Scientist: An arginine sits right beside another on a loop of our target, the (R)-specific enoyl-CoA hydratase from Pseudomonadota. A 90-residue minibinder faces this site with two helices.

The target sequence is: MTIFSNFTYEELTIGQTASMTRQVTADDVKAFALVTHDYNPAHLDNEYAEQSQFKGVIAHGMWTAGLLSALIGTKFPGLGTIYLNQSLSFRRPVHIDDTLTATLTVKSKDDSKKWVVLDCQVTNQEGKAVVTGEAQVIPPTEKTSREAVKLDDFTLRQTFTE

The starting binder is: LEFQLAIVMRQQDILAGKYKVVYDKMDVAQSEIVKLEIAGDKSKAAVKRLKEAKEILATLEEQQGSLLMQGEVLLPKHLKLRAQIKAANQ

The two are predicted to dock like this:
């Protein structure tokens, strides 16, 4: 049973961190392509990608950045957080089977607006940055928790944007 | 054709080495920027260090972009040579 919760503005302190780690799978990249219609062969075509400077398919940069959004929305600050803006810099490519750690760090707080700036970083299994950036958020004011919804199985089918 | 492909692959390997150097320097600059911003030291020396680190990172981002563009140019050449070699061997 997965339960989501949060940290309020008052609970957050400068320098506080949170992280999550997951492995990149071929299915993750395929699903992202199917949902976003980003079918660039750099992400899906093994023959094409193996002949590139990256020596294999790479994950979409935006899939990797999505780990930051998941962490912000479900853990740190979590439920009730308003996601105002995000900057991203794409550093290193991400390959299938890489293990990625998304880390947020409270960089500053604005007491007048109750806004927080989070440093954002995604690192690979070697501790090297693959994505860096910054998020401006409004943390929740009340502690809350809620059980994760159970999703039904479903099928994605390929379509192309005309 | 085989010799021309080997040249392209060598160029790609050289770029990979250059990427590593730039990326490692970016990690250093980024880590310093974050550390200084979290510390929030407003002294003239700290403000100057932060500005200089940001300028270094911006220069490295320009180098990264140039290297990535060179790699984008090489990929079509690589693919074309592979196709030509395949056709010649049929």
């Amino acid at each position: 049973m997965t339960i989501f919760s949060n940290f309020t503005y008052e609970e957050l302190t400068i320098g506080q961190t949170a992280s999550m780690t997951r492995q990149v799978t071929a299915d993750d990249v395929k699903a992202f392509a199917l949902v976003t219609h980003d079918y660039n062969p750099a992400h899906l075509d093994n023959e094409y990608a193996e002949q590139s400077q990256f020596k294999g398919v790479i994950a979409h940069g935006m899939w990797t950045a999505g780990l930051l959004s998941a962490l912000i929305g479900t853990k740190f600050p979590g439920l009730g957080t308003i996601y105002l803006n995000q900057s991203l810099s794409f550093r290193r490519p991400v390959h299938i089977d890489d293990t990625l750690t998304a880390t947020l760090t409270v960089k500053s707080k604005d007491d007048s607006k109750k806004w927080v700036v989070l440093d954002c970083q995604v690192t690979n299994q070697e501790g090297k940055a693959v994505v860096t950036g910054e998020a401006q958020v409004i943390p929740p004011t009340e502690k809350t928790s809620r059980e994760a919804v159970k999703l039904d199985d479903f099928t994605l089918r390929q379509t192309f944007t005309e | 054709l085989e010799f021309q492909l080997a040249i392209v692959m060598r160029q790609q390997d050289i770029l990979a080495g250059k990427y590593k150097v730039v990326y490692d320097k970016m990690d250093v600059a980024q880590s310093e920027i974050v550390k200084l911003e979290i510390a929030g030291d407003k002294s003239k020396a700290a403000v100057k260090r932060l500005k200089e680190a940001k300028e270094i990172l911006a220069t490295l981002e320009e180098q990264q972009g140039s290297l990535l563009m060179q790699g984008e140019v090489l990929l079509p050449k690589h693919l074309k040579l592979r196709a030509q070699i395949k056709a010649a061997n049929q």

How should I take what you tell me about each change?

Colleague: Every structure and every shift in binding is a computed prediction, with no measurement behind it. Each design is compared with the incumbent, the best binder so far.

Scientist: What does D27P do in the binder's first helix?

Colleague: It is predicted to destabilize the complex severely. D27 forms a salt bridge with the target's R92, and with proline there the binder cannot be placed reliably. Proline removes the charge and tends to break helices, so either effect could be responsible.

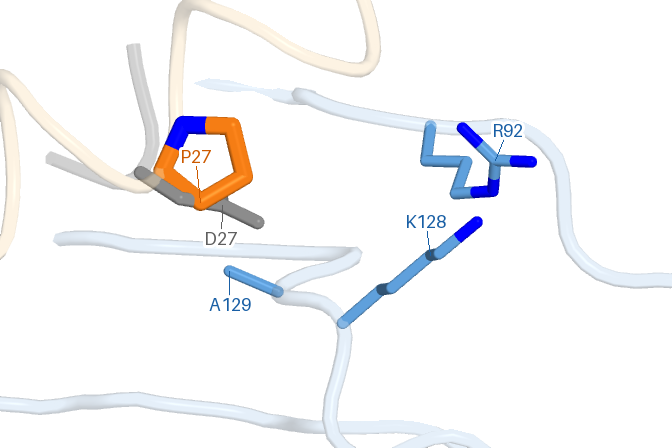
D27P near target R92, K128 and A129, with the old side chain gray, the new one orange and target residues blue. Each close-up shows one of several predicted models, with close polar atoms joined by dashes; the discussion ignores those that don't recur across predictions.

Scientist: And Y23R, a turn earlier?

Colleague: A large destabilization is predicted. Y23 lies against the target's R91 and R92 and hydrogen bonds to the R91 backbone. The variant has no dependable bound arrangement, plausibly because it brings a positive charge up to those arginines.

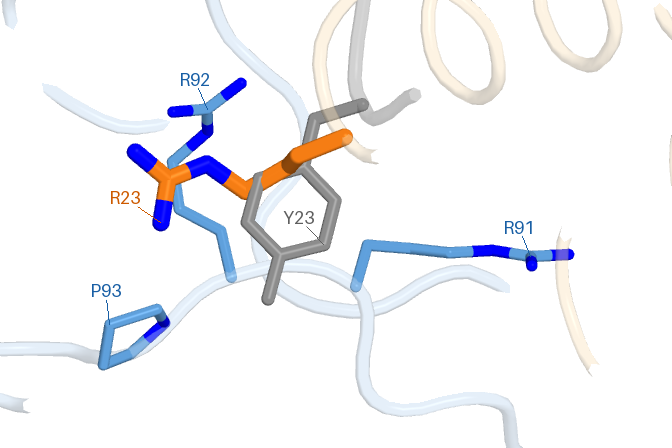
Y23R beside target R91, R92 and P93.

Scientist: What about E37W, farther along that helix?

Colleague: This is also predicted to destabilize the complex strongly. E37 rests against the target's K107 and pairs with its charge. Tryptophan is bulky and cannot make that salt bridge, which may explain why the binder's position becomes uncertain.

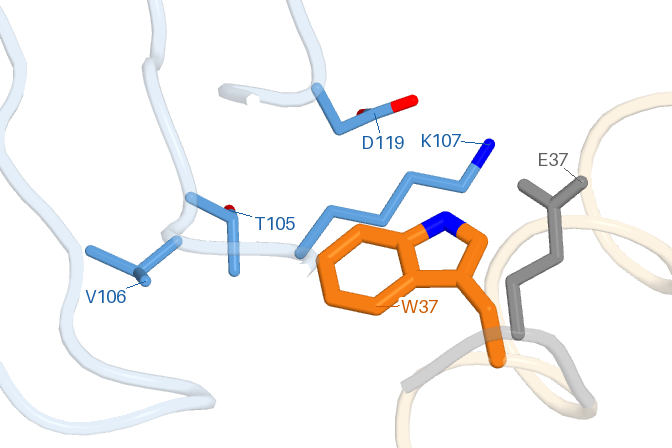
E37W with target T105, V106, K107 and D119.

Scientist: How does Q12R fare, early in the first helix?

Colleague: It is predicted to stabilize the complex. Q12 hydrogen bonds to the backbone of the target's Q51. Arginine reaches the backbone of E50 and S52 as well, and lies along Q53 and K55. That fuller hold on the loop seems to outweigh the nearby positive charge of K55 and the loss of packing between binder Y19 and target Q53. This design becomes the incumbent.

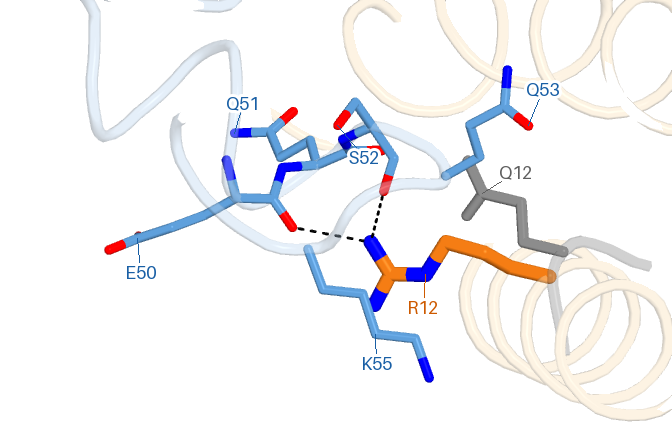
Q12R alongside target E50, Q51, S52, Q53 and K55.

Scientist: Suppose D27V comes together with L57D in the second helix.

Colleague: The pair is predicted to destabilize the complex greatly. No trustworthy bound structure emerges. Valine cannot keep the salt bridge to target R92, and aspartate replaces a leucine that only grazes target R91. Both new residues are also poor helix formers, but I cannot divide the blame between them.

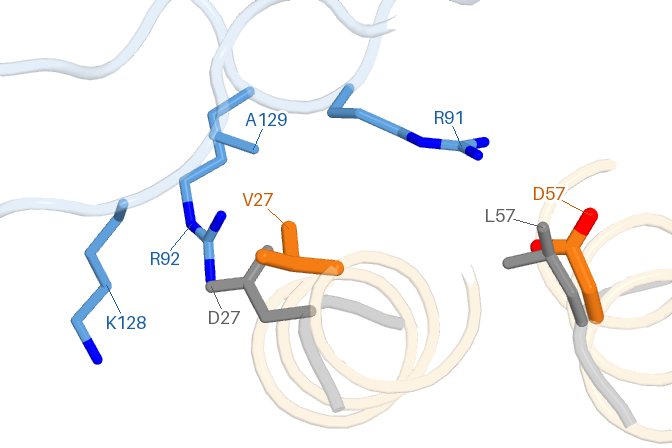
D27V and L57D laid onto the earlier design's pose, with target R91, R92, K128 and A129.

Scientist: What happens with L75H, in the second helix?

Colleague: Predicted stability is essentially unchanged, so the incumbent stays. Histidine keeps leucine's packing against the target's Y48, Q51 and S52 and adds a hydrogen bond to the Y48 backbone. Elsewhere, binder Y19 regains its packing with target Q53, while binder R12 loses its bond to the Q51 backbone. The gains and losses may cancel.

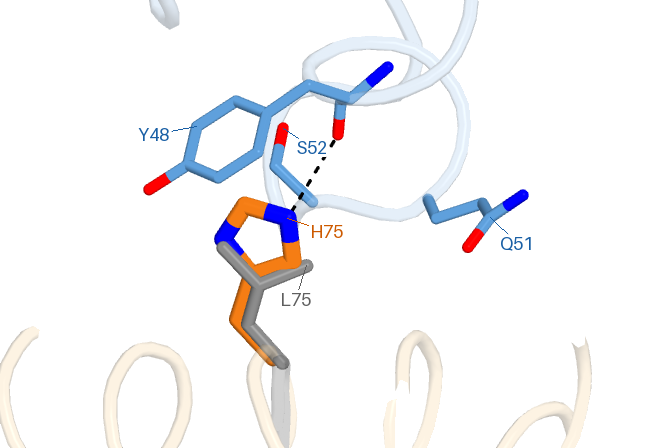
L75H among target Y48, Q51 and S52.

Scientist: And Q30Y with E61T, one on each helix?

Colleague: Together they are predicted neither to stabilize nor to destabilize the complex, and they are not kept. Tyrosine gives up glutamine's hydrogen bond to target R91, stays against T132, and adds packing with Q121 and hydrogen bonds to D119 and the G133 backbone. Threonine loses glutamate's salt bridge to R91, though binder L57 now settles against that arginine. One change may be offsetting the other.

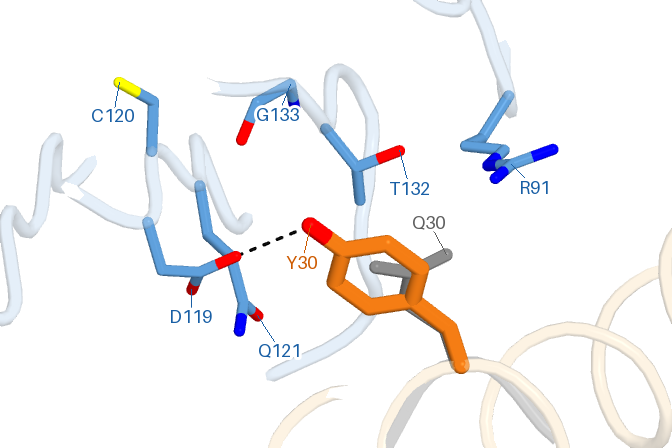
Q30Y with target R91, D119, Q121, T132 and G133.

Scientist: What of H78R and R82K, late in the second helix?

Colleague: That design is predicted to destabilize the complex. Arginine at 78 retains the hydrogen bond to the target's Q51 backbone but loses histidine's packing there, while lysine at 82 still touches Q51. Binder Y23 also loses its bond to the target's R91 backbone. Those losses could account for the result, although neither change is examined alone.

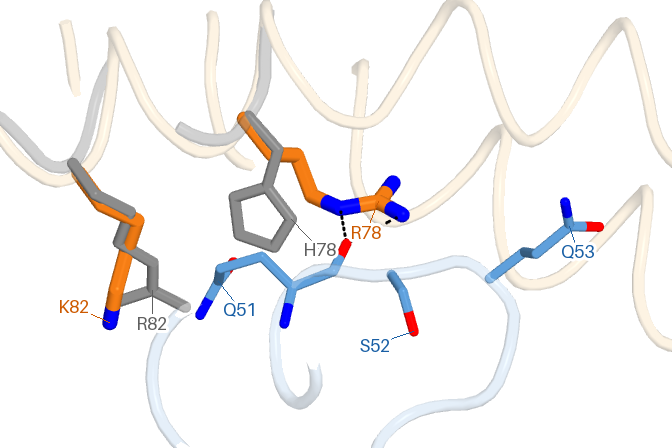
H78R and R82K near target Q51, S52 and Q53.

Scientist: How about K20E in the first helix, with L79M in the second?

Colleague: Stabilization is predicted, and both changes join Q12R in the incumbent. K20 holds a positive charge close to the target's K128, whereas glutamate forms salt bridges with K128 and R92. Methionine covers target Y48 and Q51, as leucine does. Hydrogen bonds from binder R12 to the target's Q51 backbone and from binder Q30 to target R91 disappear. Turning repulsion into attraction is a plausible explanation, but its effect cannot be separated from methionine's.

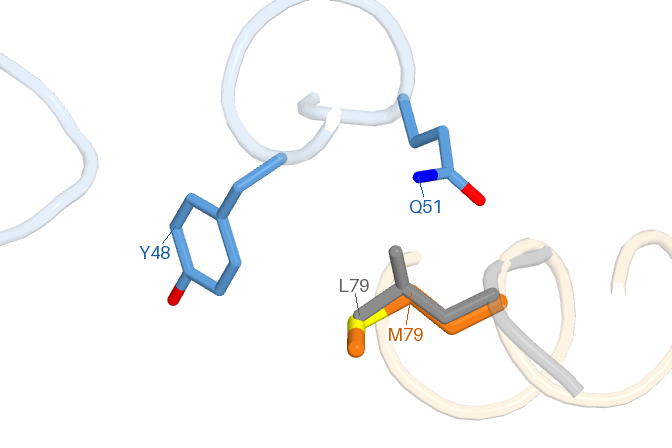
L79M beside target Y48 and Q51.

Scientist: What does M26W do, midway along the first helix?

Colleague: It is predicted to destabilize the complex, so methionine stays. Both side chains lie against the target's R91, and the contacts do not explain the difference.

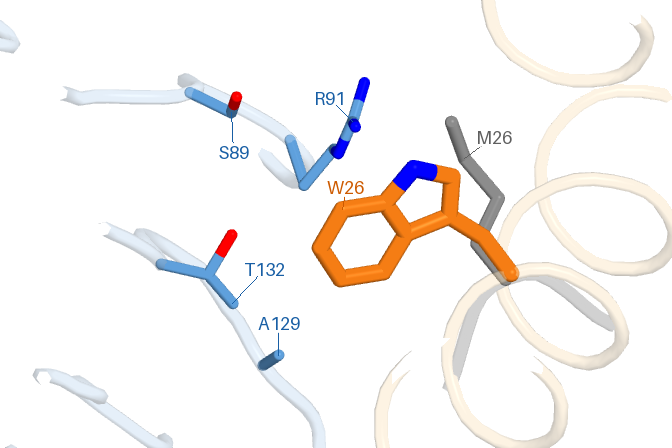
M26W with target S89, R91, A129 and T132.

Scientist: And Y19L, on the same helix?

Colleague: Leucine is predicted to stabilize the complex and is carried into the incumbent. Y19 hydrogen bonds to the target's Q53, which leucine hardly reaches, so the contacts offer no reason for the gain. Leucine's greater preference for helices might contribute.

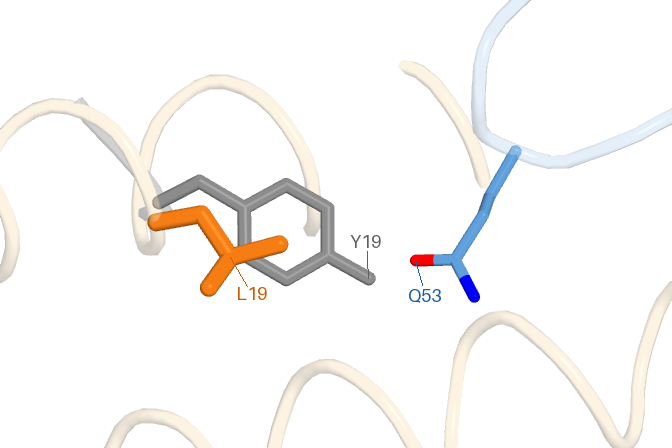
Y19L near target Q53.

Scientist: Back on the second helix, what about L75A?

Colleague: The prediction is a destabilized complex. Leucine's packing with the target's Y48, Q51 and S52 shrinks to a faint touch on Q51 and Q53. Binder R12 also loses its bond to the target's E50 backbone and its packing with Q53, though it is no longer close to the charge of K55. Since histidine is tolerated here, alanine is probably too small.

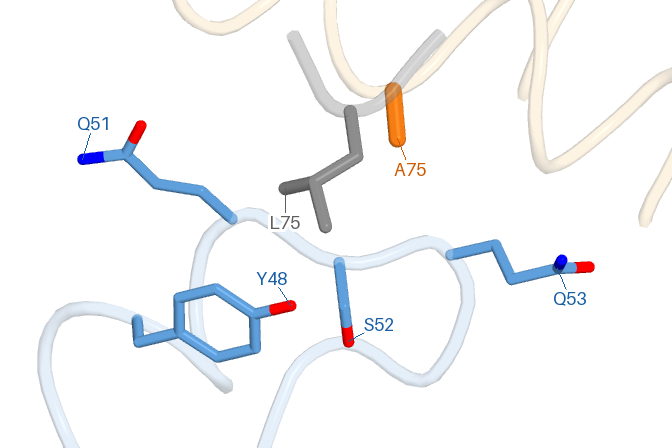
L75A with target Y48, Q51, S52 and Q53.

Scientist: And L68D combined with L75Q, both on that helix?

Colleague: The complex is predicted to be about as stable as before, so the incumbent keeps both leucines. Aspartate loses the nonpolar contact with target F54, while its backbone still hydrogen bonds to Q53. Glutamine behaves like histidine at 75, covering target Y48, Q51 and S52 and bonding to the Y48 backbone. That suggests reach matters more than hydrophobicity at 75, though glutamine could be masking a cost at 68.

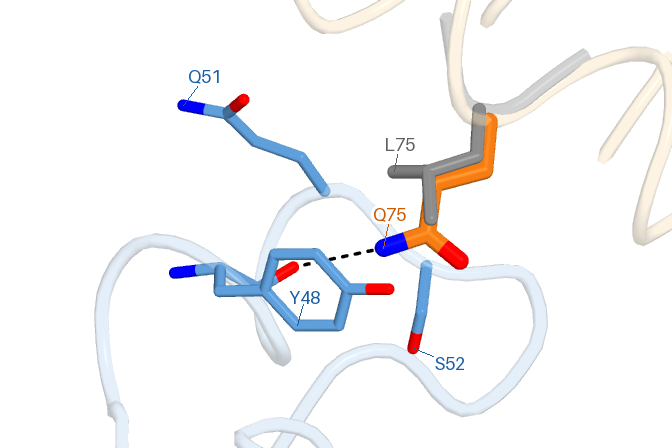
L75Q among target Y48, Q51 and S52.

Scientist: What follows from D27W with L68N?

Colleague: They are predicted to destabilize the complex sharply. Tryptophan trades the salt bridge with target R92 for contact with A129, and asparagine trades packing against F54 for an added hydrogen bond to Q53. Other contacts shift too: binder R12 touches target S52 but no longer bonds to its backbone, and binder M79 leaves target Q51. I suspect position 27, since every design that replaces its aspartate fares badly, but asparagine may share the cost.

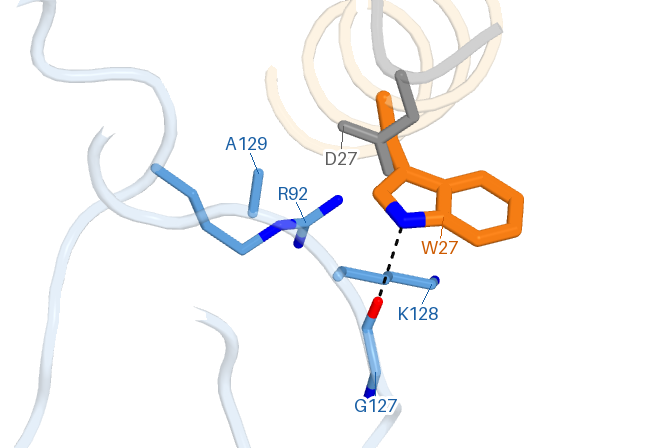
D27W near target R92, G127, K128 and A129.

Scientist: And I38L, toward the end of the first helix?

Colleague: It leaves predicted stability about level, and isoleucine stays. The contact moves from the target's K107 to T105 on the same strand, apparently an even exchange between side chains of equal size.

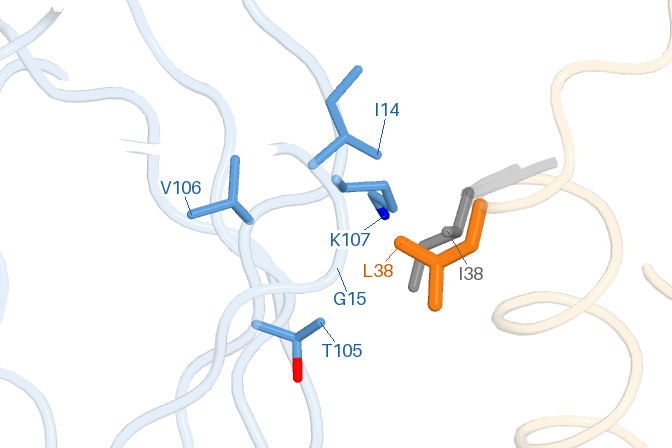
I38L with target I14, G15, T105, V106 and K107.

Scientist: Which design is best overall?

Colleague: The one carrying Q12R, Y19L, K20E and L79M. It is predicted to stabilize the complex greatly relative to the start, and its interface is modelled with confidence.

Its sequence is: LEFQLAIVMRQRDILAGKLEVVYDKMDVAQSEIVKLEIAGDKSKAAVKRLKEAKEILATLEEQQGSLLMQGEVLLPKHMKLRAQIKAANQ

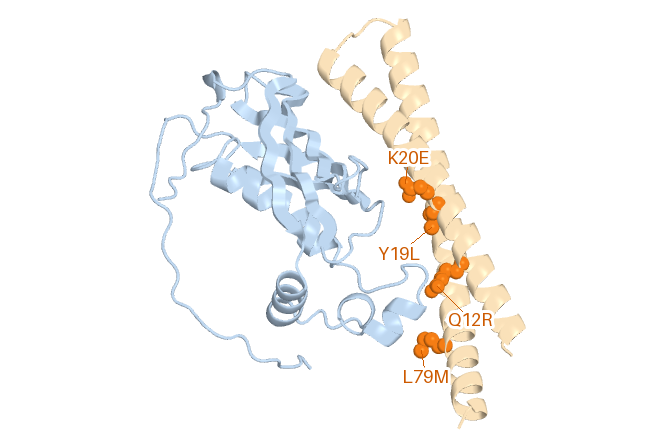
The whole final complex, with the target pale blue, the binder pale orange and side chains that differ from the start as orange spheres.

Scientist: So what does this target want from a binder?

Colleague: The predictions favor acidic side chains facing its positive charges. Binder E20, D24 and D27 meet the patch formed by target R92 and K128, while binder D13, E37 and E61 pair with target K55, K107 and R91, respectively. Binder Y23 and M26 supply aromatic and flexible nonpolar packing against R91.

Along the target's Y48 to K55 stretch, they favor a long hydrogen bond donor at binder position 12 and a side chain at 75 with enough reach to pack, whether leucine, histidine or glutamine. Binder H78, M79 and R82 gather around target Q51, and leucine is preferred to tyrosine at 19.

They argue against replacing D27, putting arginine at 23, shrinking 75 to alanine, combining H78R with R82K, or placing tryptophan at 26 or 37.